Q: The target is phosphoenolpyruvate--glycerone phosphotransferase from Bacillota.

Target sequence: MSTGILIVSHSEKLAQGLVELVSEMGNENVIIREAGGTSDGRLGTDAVRIQEALESSDFENCKSILIYCDLGSSIISSEMAIEMIDDDDLTEKIHLVDCPLVEGAFTGVVQASVTDDVDEIINVSKQARDMHKGDDA

Starting minibinder: SEEAEIREIQELLHAVLERARRKGRETPPVAALRARLERDGEAVLDVGFNGRLYRVRLTPRPQ

Computed backbone of the complex, before any changes:
Amino acid sequence: MSTGILIVSHSEKLAQGLVELVSEMGNENVIIREAGGTSDGRLGTDAVRIQEALESSDFENCKSILIYCDLGSSIISSEMAIEMIDDDDLTEKIHLVDCPLVEGAFTGVVQASVTDDVDEIINVSKQARDMHKGDDA
Amino acid sequence: SEEAEIREIQELLHAVLERARRKGRETPPVAALRARLERDGEAVLDVGFNGRLYRVRLTPRPQ
């Protein structure tokens, strides 16, 4: 079964760019979409846009849907979107992943390409929290 | 109307806080929102909703 990936960001361009980046690592097992920015293309998150993405037919047959967020207000907007969904079977599939956006989504897509075990995918994404990239100044 | 959407946003934010309380788990941003309400008696948030960006004032709900 497929895994859904939703990129939520204050920036539509950032979200679209991340979808482009991680899609190179995906396959038919992973459905990757974004809900970045507002519907008029401005900076910010939009809880209705996130809700509409989660409810879209693109995720209809996914076993799980994983949300990757850039900033804390994206988490709050995603939580609001989940509250607006009346379908309990859908909301049970949705997971907000506690990880850095880029590294977590990247490793998550790689793992989701080879398994539908949501706990395994989430664990790989969460390992990105421990990545070091610069000097320890 | 904007007023009706602000009230809906406030209701949704309270629902988010209540669901986190019922689950006994909350994300750090939700925990920070709860702490701010407890500490300051209010929180002001910028919230995108239905194509508009709102500045919303949230106050604690009576139990």

A: Every structure and effect described here comes from a computational prediction, not a measurement.

Q: How does the L12F mutant stack up against the starting binder?

A: Behind it in predicted binding. In the binder's first helix, Leu12 rests against target Met80, Glu83 and Met84. Phenylalanine keeps those partners, but binder Val30 loses touch with target Glu79, so the larger ring may disturb the fit.

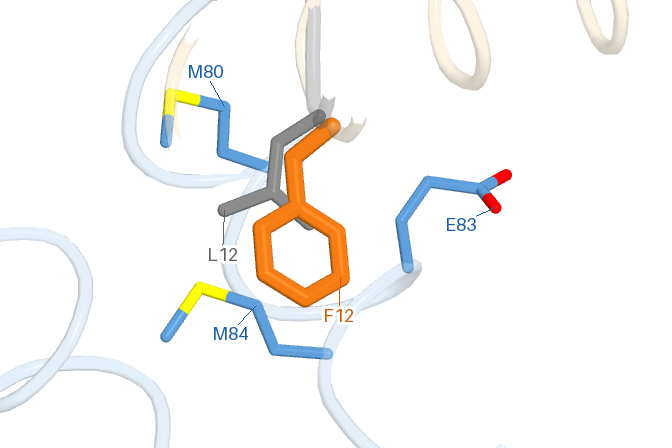
L12F beside target Met80, Glu83 and Met84, with the old side chain gray, the new one orange and target residues blue. The close-ups each come from a single predicted structure, whose polar contacts are dashed; only those that persist from model to model count as bonds in the text.

Q: Is V16R with T27M a gain or a loss for binding?

A: A predicted loss. Binder Val16 lies against target Glu79 and Met80; arginine forms salt bridges to Glu79 and Glu83 but leaves Met80. In the binder's loop, Met27 reaches target Leu96 and Asp98 but lacks threonine's hydrogen bond to Glu79. Binder Arg19 also loses its bridge to Glu79. Either replacement could be responsible.

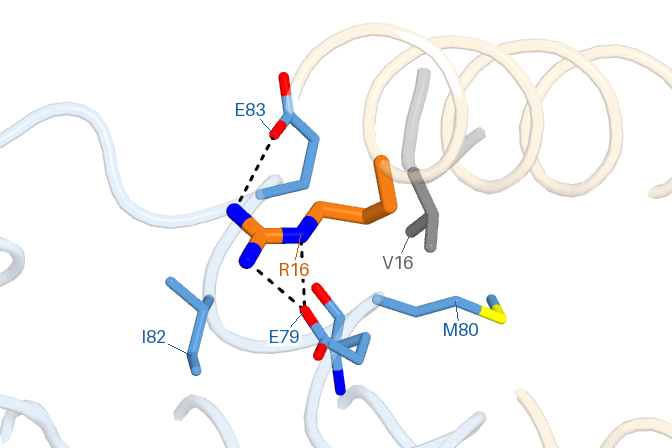
V16R with target Glu79, Met80, Ile82 and Glu83.

Q: Any binding benefit from G48M?

A: None, it is a predicted liability. Gly48, in the binder's first strand, makes backbone hydrogen bonds with target Thr45 and Ala47. Methionine touches target Thr38, Thr45 and Asp46 but loses the Thr45 bond. A side chain here may hinder the close approach of the backbones.

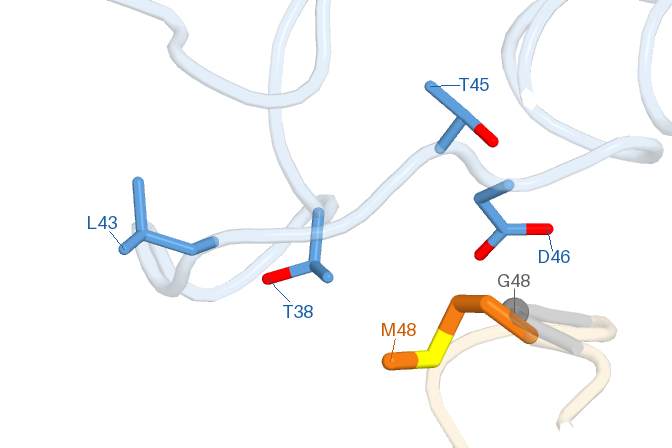
G48M near target Thr38, Thr45 and Asp46.

Q: Briefly, what do L12W and P29I do to binding?

A: They impair it greatly in the prediction. Binder Trp12 keeps leucine's partners, and Ile29, in the second helix, meets target Gly72, Ile75 and Ile76 as proline does. Binder Arg19 loses its bridge to target Glu79, but the contacts hardly explain so large a drop.

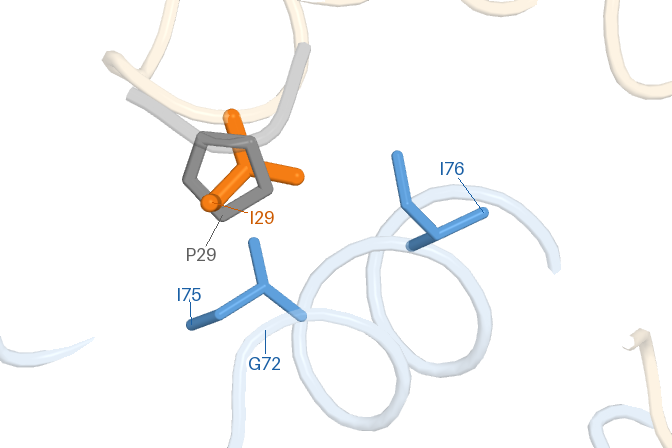
P29I against target Gly72, Ile75 and Ile76.

Q: Is the binder worse than the parent sequence after I9L and R19K?

A: Yes, it is expected to bind worse. In the first helix, Leu9 only grazes target Met80, where isoleucine sits snugly. Binder Lys19 keeps the salt bridge to target Glu83 but loses arginine's links to the side chain and backbone of Glu79. Both losses may contribute.

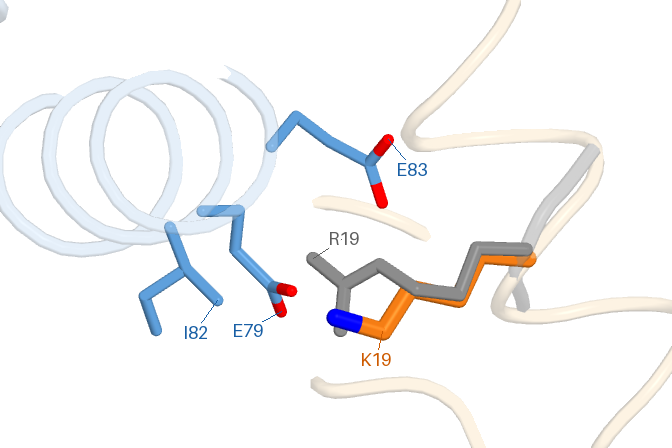
R19K with target Glu79, Ile82 and Glu83.

Q: How does N50I compare with the parent sequence?

A: It falls behind in modelled binding. This binder loop position keeps its backbone hydrogen bond to target Asp46 but loses contact with Val48. Branched isoleucine may suit the loop's shape less well than asparagine.

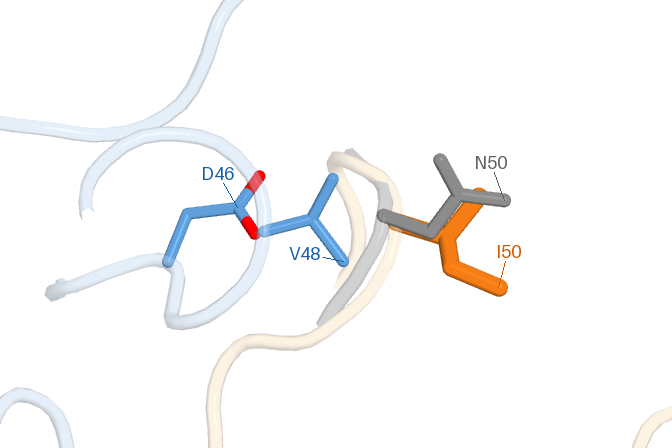
N50I beside target Asp46 and Val48.

Q: Would you call I9Y with V47A a gain or a loss?

A: A large predicted loss. Binder Ile9 and Val47 both press on target Met80, from helix and strand respectively. The mutant cannot be placed reliably on the target, so its contacts are unknown. Enlarging one side chain while shrinking the other may spoil the hydrophobic cradle for Met80.

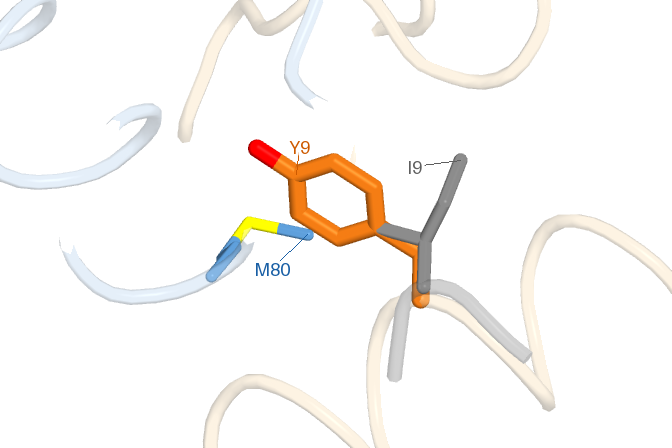
I9Y near target Met80.

Q: Does binding benefit from R19E with G48P?

A: No, the pair is a severe liability in the prediction. Binder Glu19 replaces arginine's salt bridges with a negative charge near target Glu83, probably a repulsive one. Binder Pro48 touches target Thr45 but loses the backbone bonds to Thr45 and Ala47, plausibly in part because proline has no amide hydrogen.

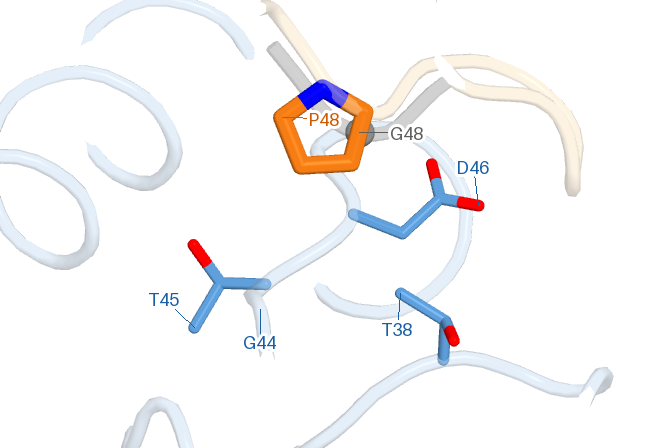
G48P with target Thr38, Gly44, Thr45 and Asp46.

Q: In short, how do R19K and L45I affect binding?

A: No appreciable effect is predicted, so the parent sequence stays. Binder Lys19 again bridges only to target Glu83, while Ile45, in the first strand, settles against target Ile76, which leucine scarcely reaches. That gain may offset a loss at position 19.

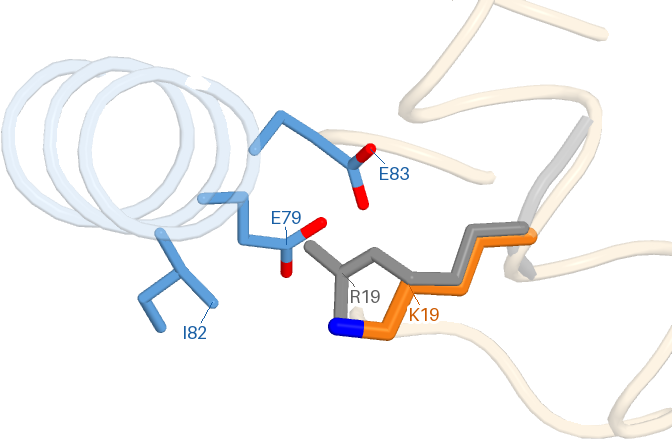
R19K near target Glu79, Ile82 and Glu83.

Q: Do V16F and F49Y make this a worse binder?

A: Yes, far worse by prediction. Binder Phe16 adds target Ile76 and Glu83 to valine's partners, and Tyr49, on the strand, keeps phenylalanine's contacts with target Val48 and Met84. Binder Gly48 loses its bond to target Thr45. Crowding or a poorly accommodated hydroxyl could be the cause, but the contacts do not settle it.

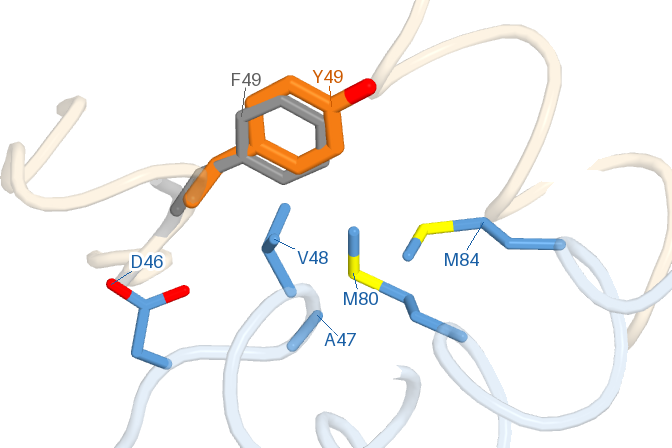
F49Y among target Val48, Met80 and Met84.

Q: Where does T27S stand against the parent sequence?

A: Ahead of it in predicted binding, so it is carried forward. Binder Thr27 leans on target Ile75 and hydrogen-bonds to Glu79, whereas the smaller serine only brushes them. The bond from binder Gly48 to target Thr45 also disappears. These contacts do not explain the gain.

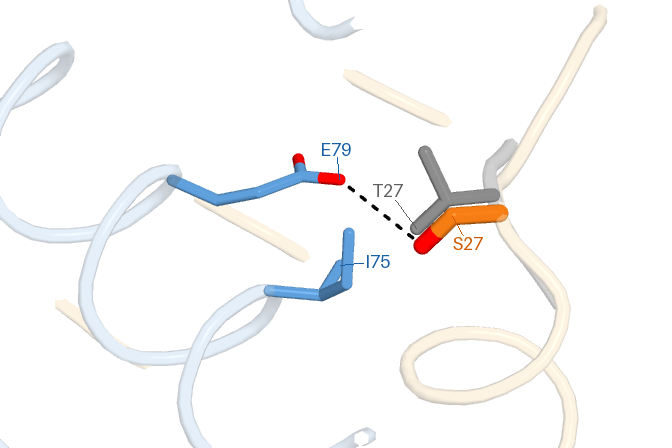
T27S beside target Ile75 and Glu79.

Q: Is A15G with R19T a gain or a loss?

A: Seemingly neither; it is a predicted wash, and the pair is not kept. In the binder's first helix, Gly15 nearly loses alanine's contact with target Glu83, while Thr19 exchanges the salt bridge to Glu83 for a hydrogen bond. A neutral donor may be enough there.

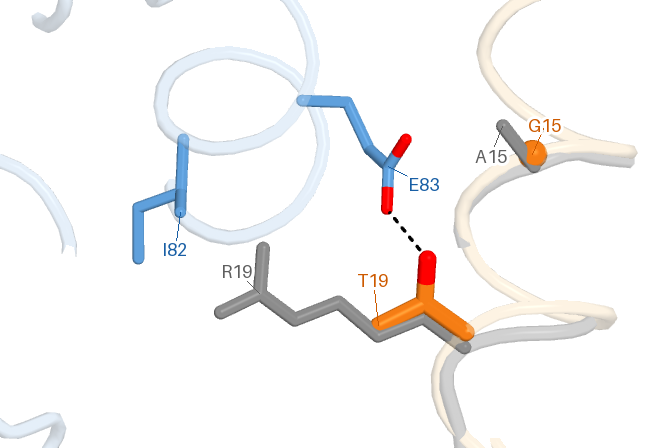
R19T and A15G with target Ile82 and Glu83.

Q: Any benefit from G48M with F49H?

A: None, predicted binding drops sharply. Binder Met48 meets target Thr38, Thr45 and Asp46 but forfeits glycine's backbone bond to Ala47. The more polar His49 keeps target Val48 and loses Met84, and binder Ile9 leaves target Met80. Both backbone pairing and hydrophobic packing appear to suffer.

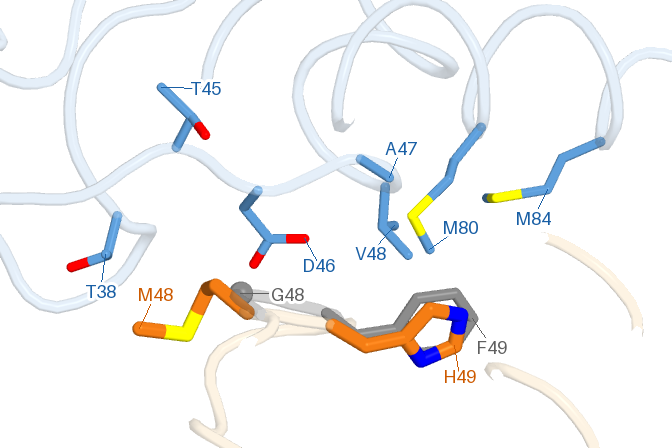
G48M and F49H with target Thr45, Asp46, Ala47, Val48 and Met84.

Q: Briefly, what about L12I with N50D?

A: The pair improves predicted binding and joins the parent sequence. Binder Ile12 retains target Met80, Glu83 and Met84, and binder Asp50 retains the backbone bond to target Asp46 and the contact with Val48. Binder Ile9 slips away from Met80. Both replacements preserve size, but the contacts reveal neither why the pair helps nor which matters.

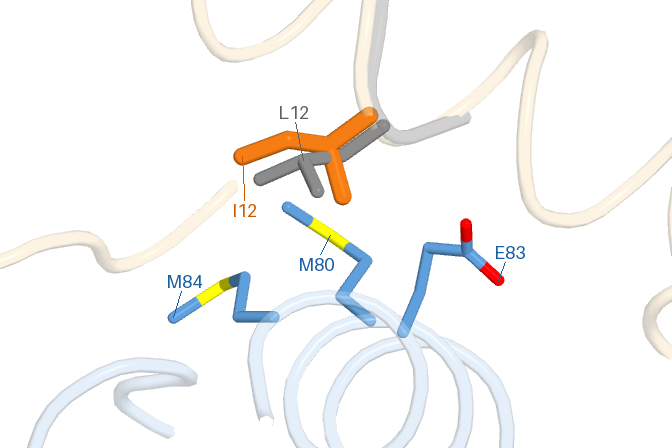
L12I against target Met80, Glu83 and Met84.

Q: Is the binder worse after V16K?

A: Yes, it is predicted to bind far worse. Binder Val16 nestles against target Glu79, Met80 and Glu83, and with lysine no dependable binding arrangement emerges. Despite the nearby acids, this spot seems to need a compact nonpolar group, which also fits the arginine and phenylalanine mutants.

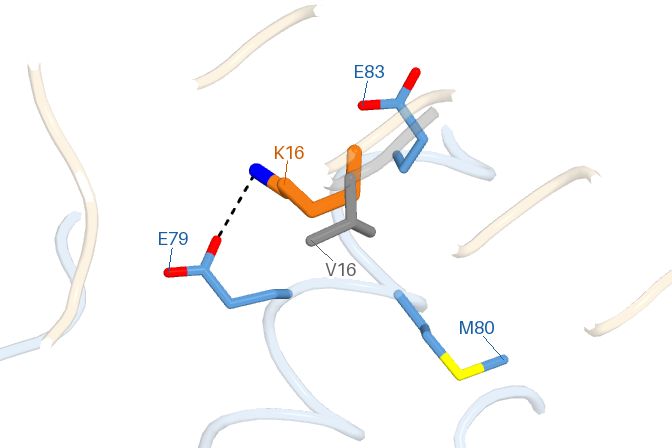
V16K near target Glu79, Met80 and Glu83.

Q: How does E8R with R19T stack up?

A: Ahead of the parent sequence in computed binding, and both are kept. Binder Thr19 again trades the salt bridge to target Glu83 for a hydrogen bond. Position 8, in the same helix, has no lasting target contact before or after. Arginine there might complement the acidic target surface from a distance, but its effect is not isolated.

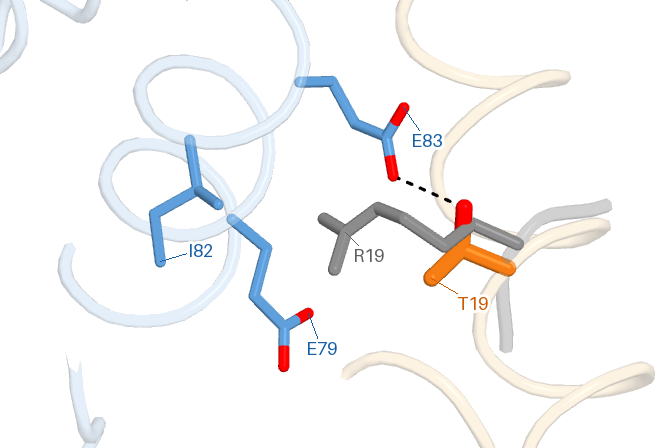
R19T with target Glu79, Ile82 and Glu83.

Q: Does I12Y count as a gain or a loss?

A: A large predicted loss. Binder Ile12 now touches target Met80 and Met84. Tyrosine also reaches Glu83, while binder Val16 loses its contact with that residue. As with the phenylalanine and tryptophan mutants, an aromatic ring seems too bulky here.

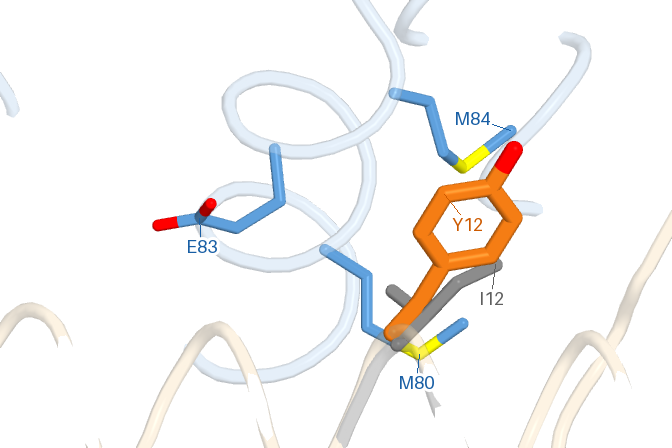
I12Y beside target Met80, Glu83 and Met84.

Q: Any binding benefit from L45I alone?

A: No predicted benefit and no harm, so it is not kept. Binder Leu45 has no persistent target contact, and isoleucine gains one with Ile76. That contact appears to be worth little, which weakens the idea that it compensates for R19K in the earlier mutant.

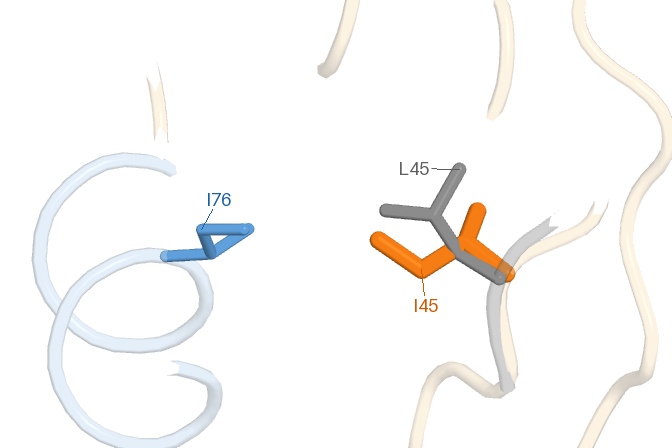
L45I near target Ile76.

Q: In brief, how do D50P and R52E affect binding?

A: They severely impair it in the prediction. Binder Pro50 still touches target Val48 but loses the backbone bond to Asp46, as might be expected without an amide hydrogen. In the binder's second strand, Arg52 skims target Asp46, whereas Glu52 skims target Arg42, so the charge reversal may also matter. New backbone bonds from binder Gly48 and Gly51 to target Thr45 and Arg42 do not make up the difference.

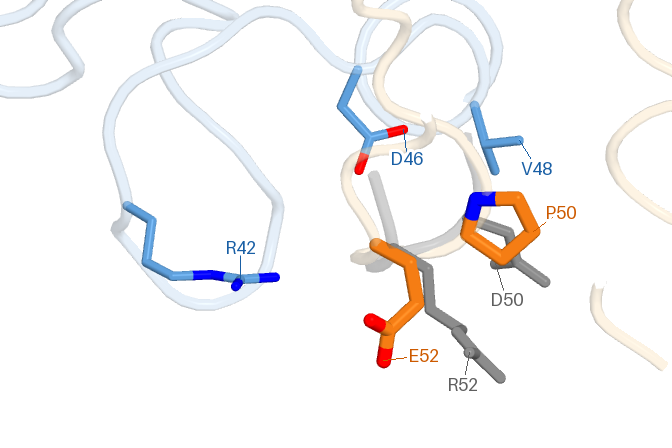
D50P and R52E with target Arg42, Asp46 and Val48.

Q: Which design is best overall?

A: The one carrying E8R, L12I, R19T, T27S and N50D. It is predicted to bind far better than the start, with a confidently modelled interface.

Final sequence: SEEAEIRRIQEILHAVLETARRKGRESPPVAALRARLERDGEAVLDVGFDGRLYRVRLTPRPQ

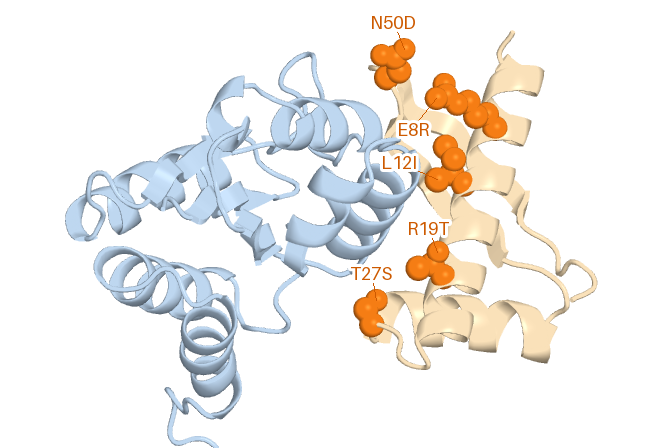
The final complex, with the target pale blue, the binder pale orange and side chains that differ from the start as orange spheres.

Q: What does this target want from a binder?

A: The predictions favor aliphatic side chains around target Met80, supplied by binder Ile12, Leu13, Val16 and Val47. Binder Phe49 covers target Val48 and Met84, and binder Pro29 lies on target Gly72, Ile75 and Ile76.

They also favor backbone hydrogen bonds, from binder Gly48 to target Ala47 and from binder Asp50 and Gly51 to target Asp46. Small hydroxyl side chains appear sufficient for the target's glutamates: in the final model, binder Thr19 bonds to Glu83 and Ser27 to Glu79.

On the binder, the predictions argue against aromatics at 12, charged or bulky residues at 16, methionine or proline at 48, isoleucine or proline at 50, and an acid at 19, though several of these appear only in paired replacements. Extra contacts alone are a poor guide to predicted binding.